The binder, a nanobody, covered a surface of a bacterial KTSC domain-containing protein that combined helices, strands and loops. Tyrosine and leucine side chains offered hydrophobic contacts there, flanked by arginines on one side and lysines on the other. All structures and binding effects described here were predicted by computation, not measured.

Target sequence: MKEIESYKLGKVQVTISETEKENKLLVECFDGEYKSDFMVSKYEYENYRRLMNQRITRAFSGESDGD

Starting nanobody sequence: QVQLQESGGGLVQAGGSLRLSCTTSGLTSSDYILSWFRQAPGEEREFVGAILVRDGLIDYADSVKGRFTISRDNAKNTFYLQMNSLKTEDTAVYYCAALKLSSSLDDDDYFYWGQGTQVTVSS

Predicted complex (target, then binder):
Amino acid sequence: MKEIESYKLGKVQVTISETEKENKLLVECFDGEYKSDFMVSKYEYENYRRLMNQRITRAFSGESDGD
Amino acid sequence: QVQLQESGGGLVQAGGSLRLSCTTSGLTSSDYILSWFRQAPGEEREFVGAILVRDGLIDYADSVKGRFTISRDNAKNTFYLQMNSLKTEDTAVYYCAALKLSSSLDDDDYFYWGQGTQVTVSS
């Protein structure tokens, strides 16, 4: 779909694209070895960017994050 | 049904403090962002701060950082905004809001709002 934004969060490349659903965005994340894709609402994207980015960062480290 | 009810608004002099409360009901999981927004007359609603319920992660608008503090009391289903060092620019109706986080294309997105509480900061 149409890319609307691309940026880095540490080692994670984040690409955000429109989907066929008006209120849904596709977030594609890649840290050089692992890919993870998920959906977010435009509400989250428009209103909670810093929290959304913290969720992404945690997803790439959260499974081992007893540290 | 998710319901949000704000309280604690009022009239306060600049430099003063207020604590707003948001009582929540109907949150059936931890998959929410709880937020405070505010709206002054003739302006669009403005983000103030938010907490990610599952993780406890907190964010604030730059204009309030260092002056406002968000906290929760899970036992009381209550979400707080402590406002210190208030300025006349903080005058607004303050809204509590809840966004249910979506994890798939097929999930409905729900953004719930309280009715608002007036905060008036006089000089």

Residues are numbered sequentially along each chain, without an antibody numbering scheme. Substitutions always refer to the binder, whose three recognition loops are CDR1, CDR2 and CDR3.

## Design 1: positions 57 and 107

The first design combined p.Leu57Ile in CDR2 with p.Asp107Ser in CDR3. Leu57 had rested against target Gln54, and Asp107 had formed a backbone hydrogen bond with target Lys24. Predicted affinity decreased, so the starting design was retained. Ile57 lay against target Arg58 instead, and Ser107 only grazed target Lys24. Losing the hydrogen bond and a negative charge near that lysine may have contributed.

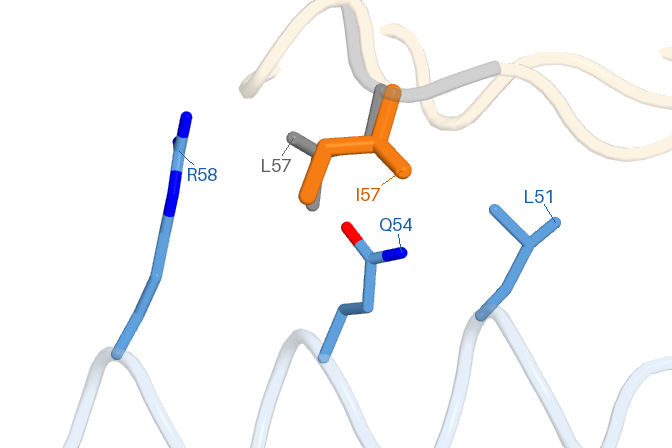
The p.Leu57Ile substitution with target Leu51, Gln54 and Arg58, showing the old side chain in gray, the new one in orange and target residues in blue. Only one of the repeated predictions is pictured each time, with dashes for its possible hydrogen bonds; a bond that most other predictions lack is treated as absent in the text.

## Design 2: positions 33, 59 and 104

This design carried p.Ile33Val, p.Asp59Val and p.Ser104Trp. Ile33 (CDR1) had contacted target Tyr48 and Leu51, Asp59 (CDR2) had formed a salt bridge with target Arg50, and Ser104 (CDR3) a backbone hydrogen bond with target Lys24. By the model, it was far less likely to bind, and no reliable complex emerged. Valine cannot pair with arginine, although the smaller residue at 33 or the bulky tryptophan could also have been responsible.

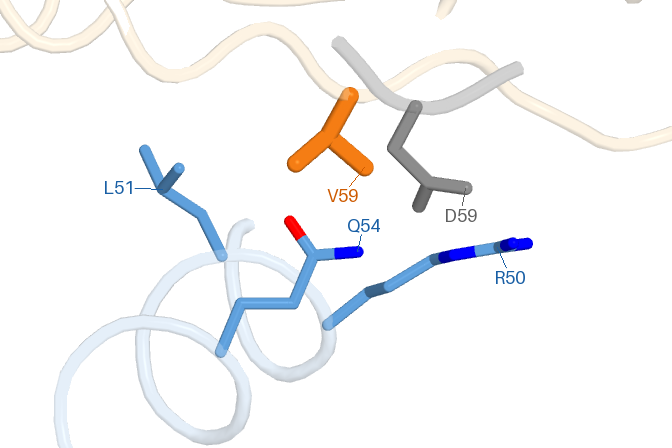
The p.Asp59Val substitution with target Arg50, Leu51 and Gln54.

## Design 3: positions 101 and 108

Both p.Leu101Lys and p.Asp108Glu lay in CDR3. Leu101 had leaned on target Glu44, while Asp108 had no stable contact. The pair was predicted to strengthen binding, and this became the best design so far. Lys101 kept the contact with target Glu44 and added a salt bridge, despite approaching the positive target Arg55; Glu108 found no stable partner. Nearby, binder Asp109 exchanged its salt bridge with target Lys24 for a hydrogen bond to target Ser41. The new charge pair was a plausible source of the gain, though neither substitution was tested alone.

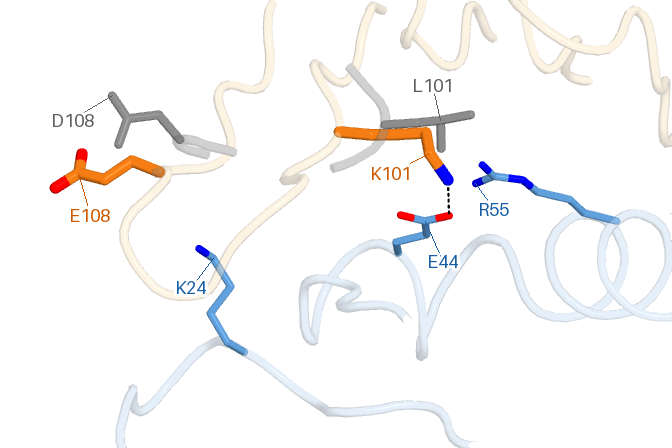
The p.Leu101Lys and p.Asp108Glu substitutions with target Lys24, Glu44 and Arg55.

## Design 4: positions 102, 105 and 110

CDR3 next received p.Ser102Gly, p.Leu105Ala and p.Tyr110Asn. Ser102 had hydrogen-bonded to target Lys24, Leu105 had nestled against target Thr19, Glu20, Lys21 and Met39, and Tyr110 had no lasting contact. The design ranked far worse than design 3 and could not be placed with confidence. Trimming these side chains may have removed hydrophobic contact and loosened the loop.

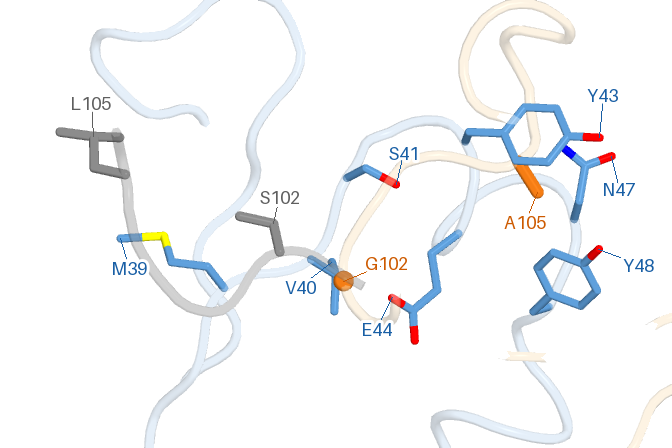
The p.Leu105Ala and p.Ser102Gly substitutions, overlaid on the earlier pose, with target residues including Met39, Ser41 and Tyr43.

## Design 5: positions 54, 58 and 59

The substitutions p.Arg54Ser, p.Ile58Val and p.Asp59Gly all fell in CDR2. Arg54 had sat near the like-charged target Arg55, Ile58 had made a backbone hydrogen bond with target Gln54, and Asp59 had paired with target Arg50. Predicted affinity fell sharply, leaving no dependable pose. Any relief of repulsion was perhaps outweighed by removing the Asp59 salt bridge.

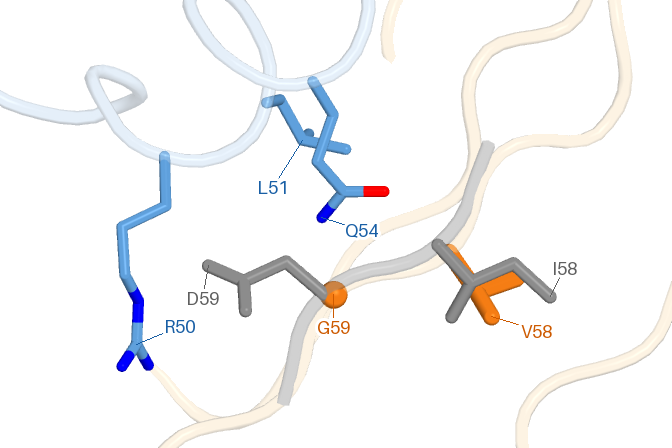
The p.Asp59Gly and p.Ile58Val substitutions, overlaid on the earlier pose, with target Arg50, Leu51 and Gln54.

## Design 6: positions 33 and 54

Here p.Ile33Thr accompanied p.Arg54Tyr. In design 3, Ile33 had touched target Glu44 and Tyr48, and Arg54 had been close to target Arg55. The changes were predicted to weaken binding greatly, and the binder's position became uncertain. Threonine may have been too polar a neighbour for the target's tyrosine ring, but its effect could not be separated from the change at 54.

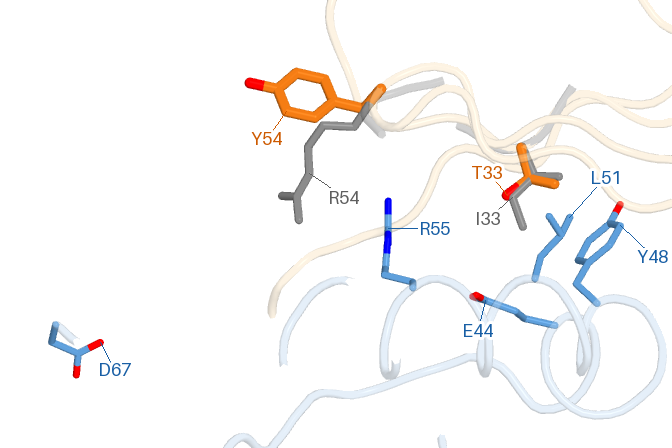
The p.Ile33Thr and p.Arg54Tyr substitutions with target Glu44, Tyr48, Leu51 and Arg55.

## Design 7: positions 35, 54 and 102

Each CDR was altered, by p.Ser35Asp, p.Arg54Asp and p.Ser102Trp. Ser35 had hydrogen-bonded to target Tyr48 and Ser102 to target Lys24, while Arg54 had neighboured target Arg55. The model judged binding much less likely and gave no trustworthy arrangement. An acid at 54 might have attracted the target's arginine, but charge or bulk in place of the small serines may have been too costly.

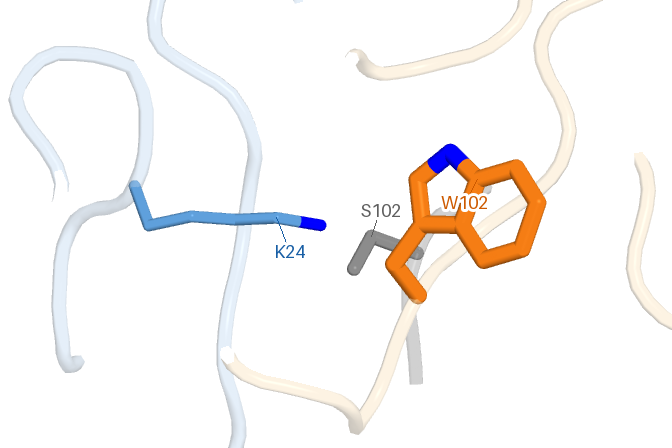
The p.Ser102Trp substitution with target Lys24.

## Design 8: positions 59, 99 and 104

This design joined p.Asp59Asn, p.Leu99Arg and p.Ser104Thr. Asp59 had paired with target Arg50, Leu99 (CDR3) had lain against target Tyr43, Glu44 and Tyr48, and Ser104 had made a backbone hydrogen bond with target Lys24. It ranked far below design 3, with no reliable pose. Asparagine preserves aspartate's shape without its charge, and arginine at 99 may have fitted poorly between the tyrosines.

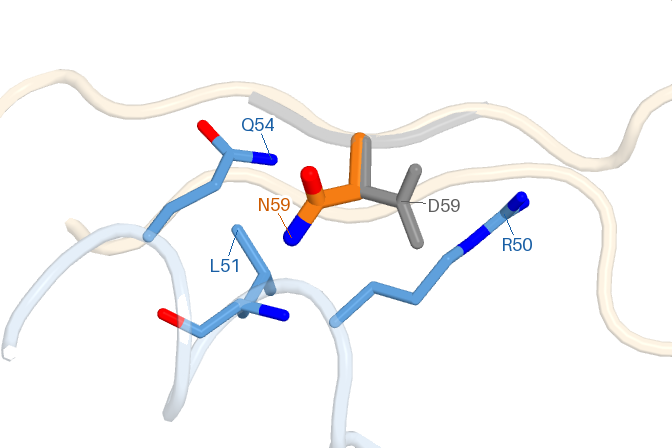
The p.Asp59Asn substitution, overlaid on the earlier pose, with target Arg50, Leu51 and Gln54.

## Design 9: positions 54, 101 and 108

The substitutions were p.Arg54Asp, p.Lys101Asn and p.Glu108Asp. Arg54 had been near target Arg55, Lys101 had paired with target Glu44, and Glu108 had no stable partner. Together they were predicted to diminish binding markedly, and the complex was not confidently modelled. Asparagine could not retain the salt bridge, but the starting design had held its pose without one, so Asp54 was also suspect.

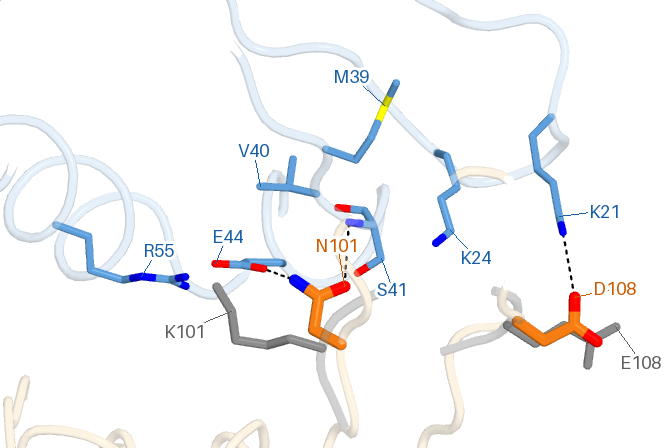
The p.Lys101Asn and p.Glu108Asp substitutions with target residues including Lys24, Glu44 and Arg55.

## Design 10: positions 35 and 105

In this design, p.Ser35Arg was paired with p.Leu105Met. Ser35 had hydrogen-bonded to target Tyr48, and Leu105 had contacted the target's Thr19–Lys21 loop and Met39. Predicted affinity dropped steeply, and no convincing placement was found. Methionine is a fairly conservative replacement, so crowding by the long, charged Arg35 seemed the likelier cause.

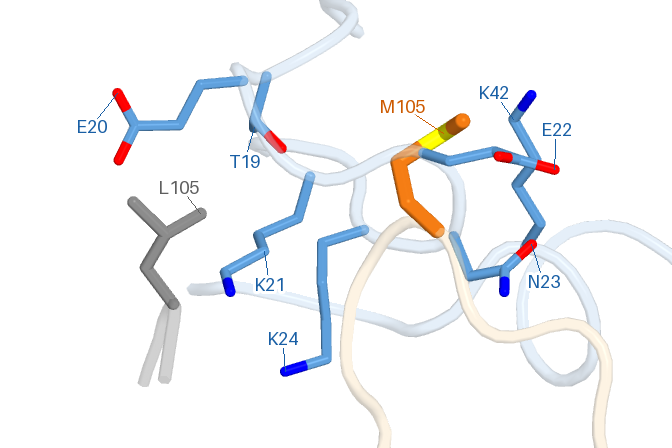
The p.Leu105Met substitution, overlaid on the earlier pose, with target residues including Thr19, Glu20, Lys21 and Lys24.

## Design 11: positions 100, 106 and 111

CDR3 was changed by p.Lys100Glu, p.Asp106Asn and p.Phe111Leu. Lys100 had no stable contact, Asp106 had brushed target Lys21 and Lys24, and Phe111 had rested on target Tyr43. The combination was predicted to boost binding greatly and replaced design 3 as the best design so far. Leu111 still met target Tyr43, Asn106 only skimmed target Lys21, and Glu100 had no stable partner. Elsewhere, binder Asp31 gained a salt bridge with target Arg55, and binder Phe37 and Leu52 reached target Tyr48 and Leu51, respectively, while Leu105 lost a backbone hydrogen bond. The substituted residues' own contacts did not explain the gain, which may have reflected a subtly reseated binder.

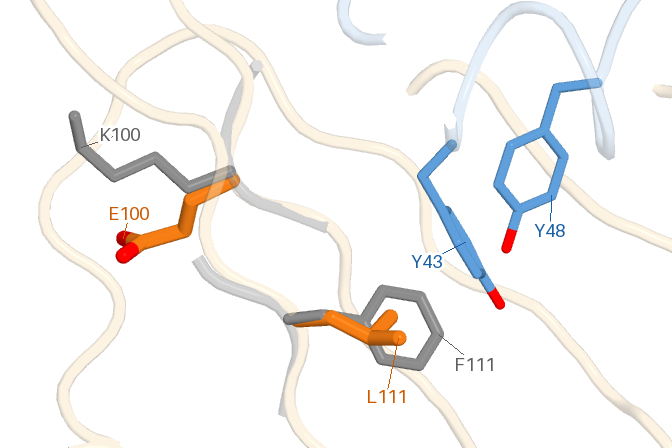
The p.Phe111Leu and p.Lys100Glu substitutions with target Tyr43 and Tyr48.

## Design 12: positions 31 and 111

The next pair was p.Asp31Arg and p.Leu111Thr. Asp31 (CDR1) had formed a salt bridge with target Arg55, and Leu111 had contacted target Tyr43. The design ranked far worse than design 11. Arg31 made no lasting contact, Thr111 scarcely reached the tyrosine, and binder Asp55 also lost its salt bridge with target Arg55. Both the charge reversal and the reduced hydrophobic contact could have contributed.

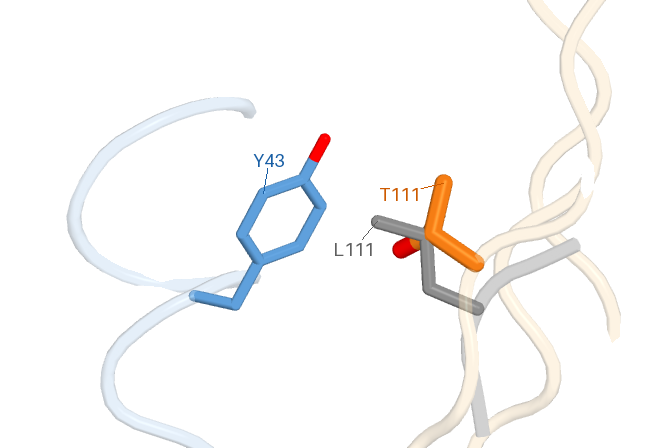
The p.Leu111Thr substitution with target Tyr43.

## Design 13: positions 101 and 108

This design introduced p.Lys101Gly and p.Glu108Tyr. Lys101 had paired with target Glu44, whereas Glu108 had lightly touched target Asn23 and Lys24. Binding was predicted to weaken substantially. The binder shifted: Gly101 made no stable contact, and Tyr108 lay against target Glu44 and Arg55. Binder Asp55 gained a salt bridge with target Arg58, but this apparently did not offset those lost by Lys101 and Asp31.

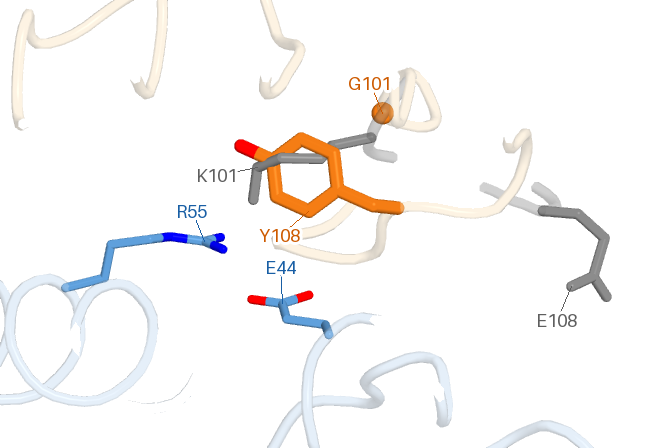
The p.Glu108Tyr and p.Lys101Gly substitutions with target Glu44 and Arg55, with the old binder overlaid on the new pose.

## Design 14: positions 55, 57 and 101

The design combined p.Asp55Glu, p.Leu57Ile and p.Lys101Leu. Asp55 (CDR2) had paired with target Arg55, Leu57 had lain along target Gln54, Arg55 and Arg58, and Lys101 had paired with target Glu44. Predicted affinity decreased greatly. Glu55 and Ile57 preserved their predecessors' contacts, but Leu101 only grazed target Glu44 and Arg55, and binder Ile58 lost its backbone hydrogen bond to target Gln54. The result was consistent with a benefit from lysine at 101, although Ile57 had also appeared in the lower-ranked design 1.

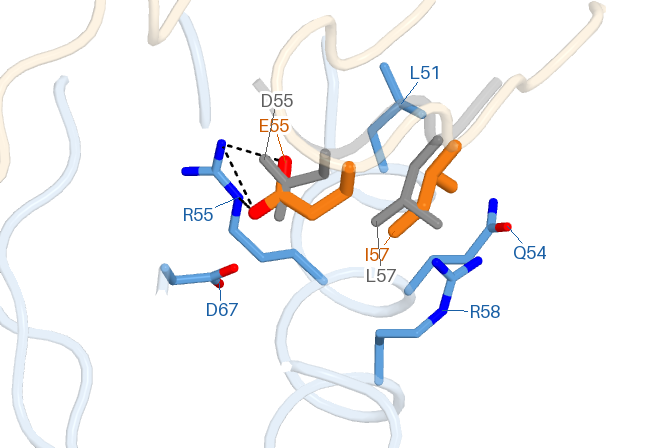
The p.Leu57Ile and p.Asp55Glu substitutions with target residues including Gln54, Arg55 and Arg58.

## Design 15: positions 35, 103 and 111

Here the substitutions were p.Ser35Val, p.Ser103Ala and p.Leu111Gly. Ser35 had hydrogen-bonded to target Tyr48, Ser103 (CDR3) had brushed target Met39, and Leu111 had rested on target Tyr43. By the model, binding became far less likely, and the pose was unresolved. Valine lacks a hydroxyl and glycine a side chain, so the hold on both target tyrosines probably suffered.

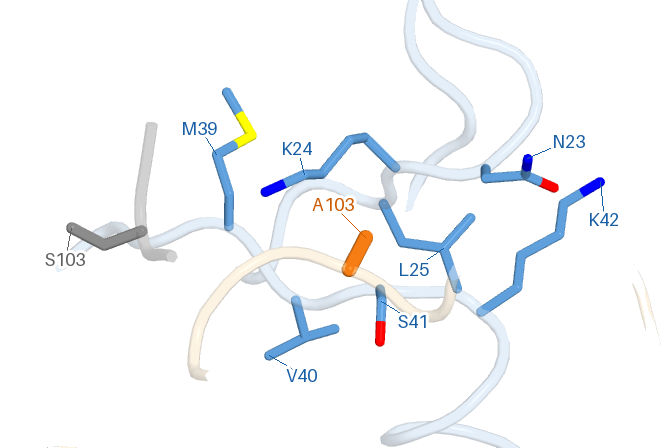
The p.Ser103Ala substitution, overlaid on the earlier pose, with target residues including Lys24, Met39 and Ser41.

## Design 16: positions 59 and 101

The substitutions p.Asp59Leu and p.Lys101Glu replaced the salt-bridge partners of target Arg50 and Glu44, respectively. This design ranked much worse than design 11 and yielded no credible complex. Neither salt bridge could persist, and Glu101 would probably have repelled the target's glutamate.

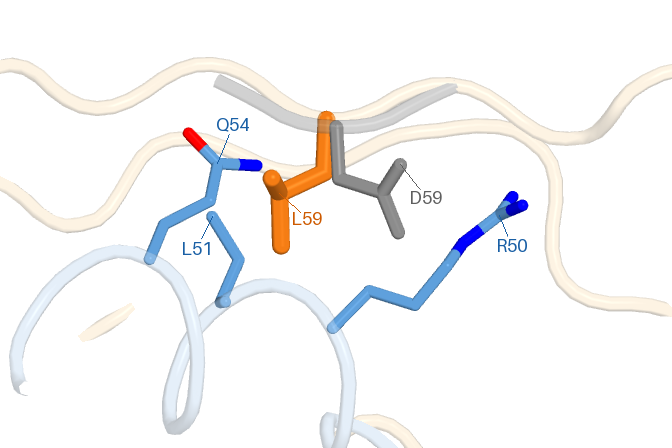
The p.Asp59Leu substitution, overlaid on the earlier pose, with target Arg50, Leu51 and Gln54.

## Design 17: positions 57, 99 and 108

This design carried p.Leu57Trp, p.Leu99Arg and p.Glu108Ile. Leu57 had contacted target Gln54, Arg55 and Arg58, Leu99 had contacted target Tyr43, Glu44 and Tyr48, and Glu108 had skimmed target Asn23 and Lys24. A large loss of affinity was predicted, without a dependable pose. As in design 8, Arg99 may have disrupted packing against the tyrosines, though the bulk of Trp57 was another candidate.

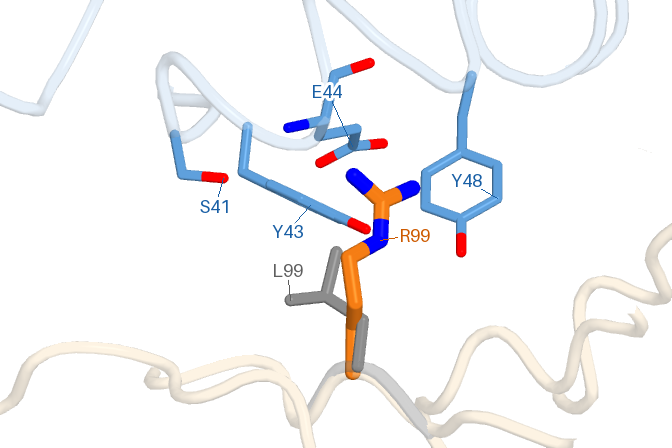
The p.Leu99Arg substitution, overlaid on the earlier pose, with target Ser41, Tyr43, Glu44 and Tyr48.

## The resulting design and the target's preferences

Design 11 was the best overall, ranking far better than the start, with a confidently predicted interface. It carried p.Lys100Glu, p.Leu101Lys, p.Asp106Asn, p.Asp108Glu and p.Phe111Leu, all in CDR3.

Final nanobody sequence: QVQLQESGGGLVQAGGSLRLSCTTSGLTSSDYILSWFRQAPGEEREFVGAILVRDGLIDYADSVKGRFTISRDNAKNTFYLQMNSLKTEDTAVYYCAALEKSSSLNDEDYLYWGQGTQVTVSS

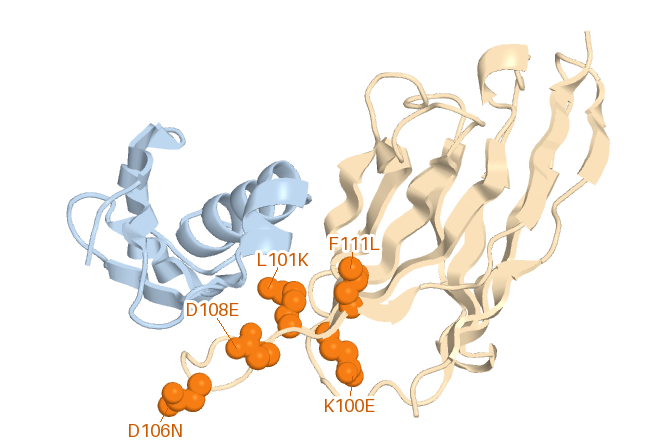
The whole final complex, with the target in pale blue, the binder in pale orange and side chains that differ from the start as orange spheres.

Because substitutions were always made in groups, preferences at single positions remained inferences. The predictions favored hydrophobic binder residues around the target's tyrosines: Ile33, Phe37, Phe47, Ala50 and Leu99 at Tyr48, with a small hydrogen-bonding Ser35 alongside, and Leu99 and Leu111 at Tyr43. Around this core they favored complementary charges, with binder Asp59 and Asp62 facing target Arg50, binder Asp31 and Asp55 facing target Arg55, and binder Lys101 facing target Glu44. Leucines at 57 and 105 covered the edges, while binder Ser102, Ser104 and Asp107 held target Lys24 through backbone hydrogen bonds.

The predictions disfavored designs that removed the acid at 59 or the lysine at 101, replaced Ser35, put arginine at 31 or 99, shrank residue 111 to threonine or glycine, or introduced tryptophan at 57, 102 or 104. They also gave no support for replacing binder Arg54, despite its closeness to a like charge on the target.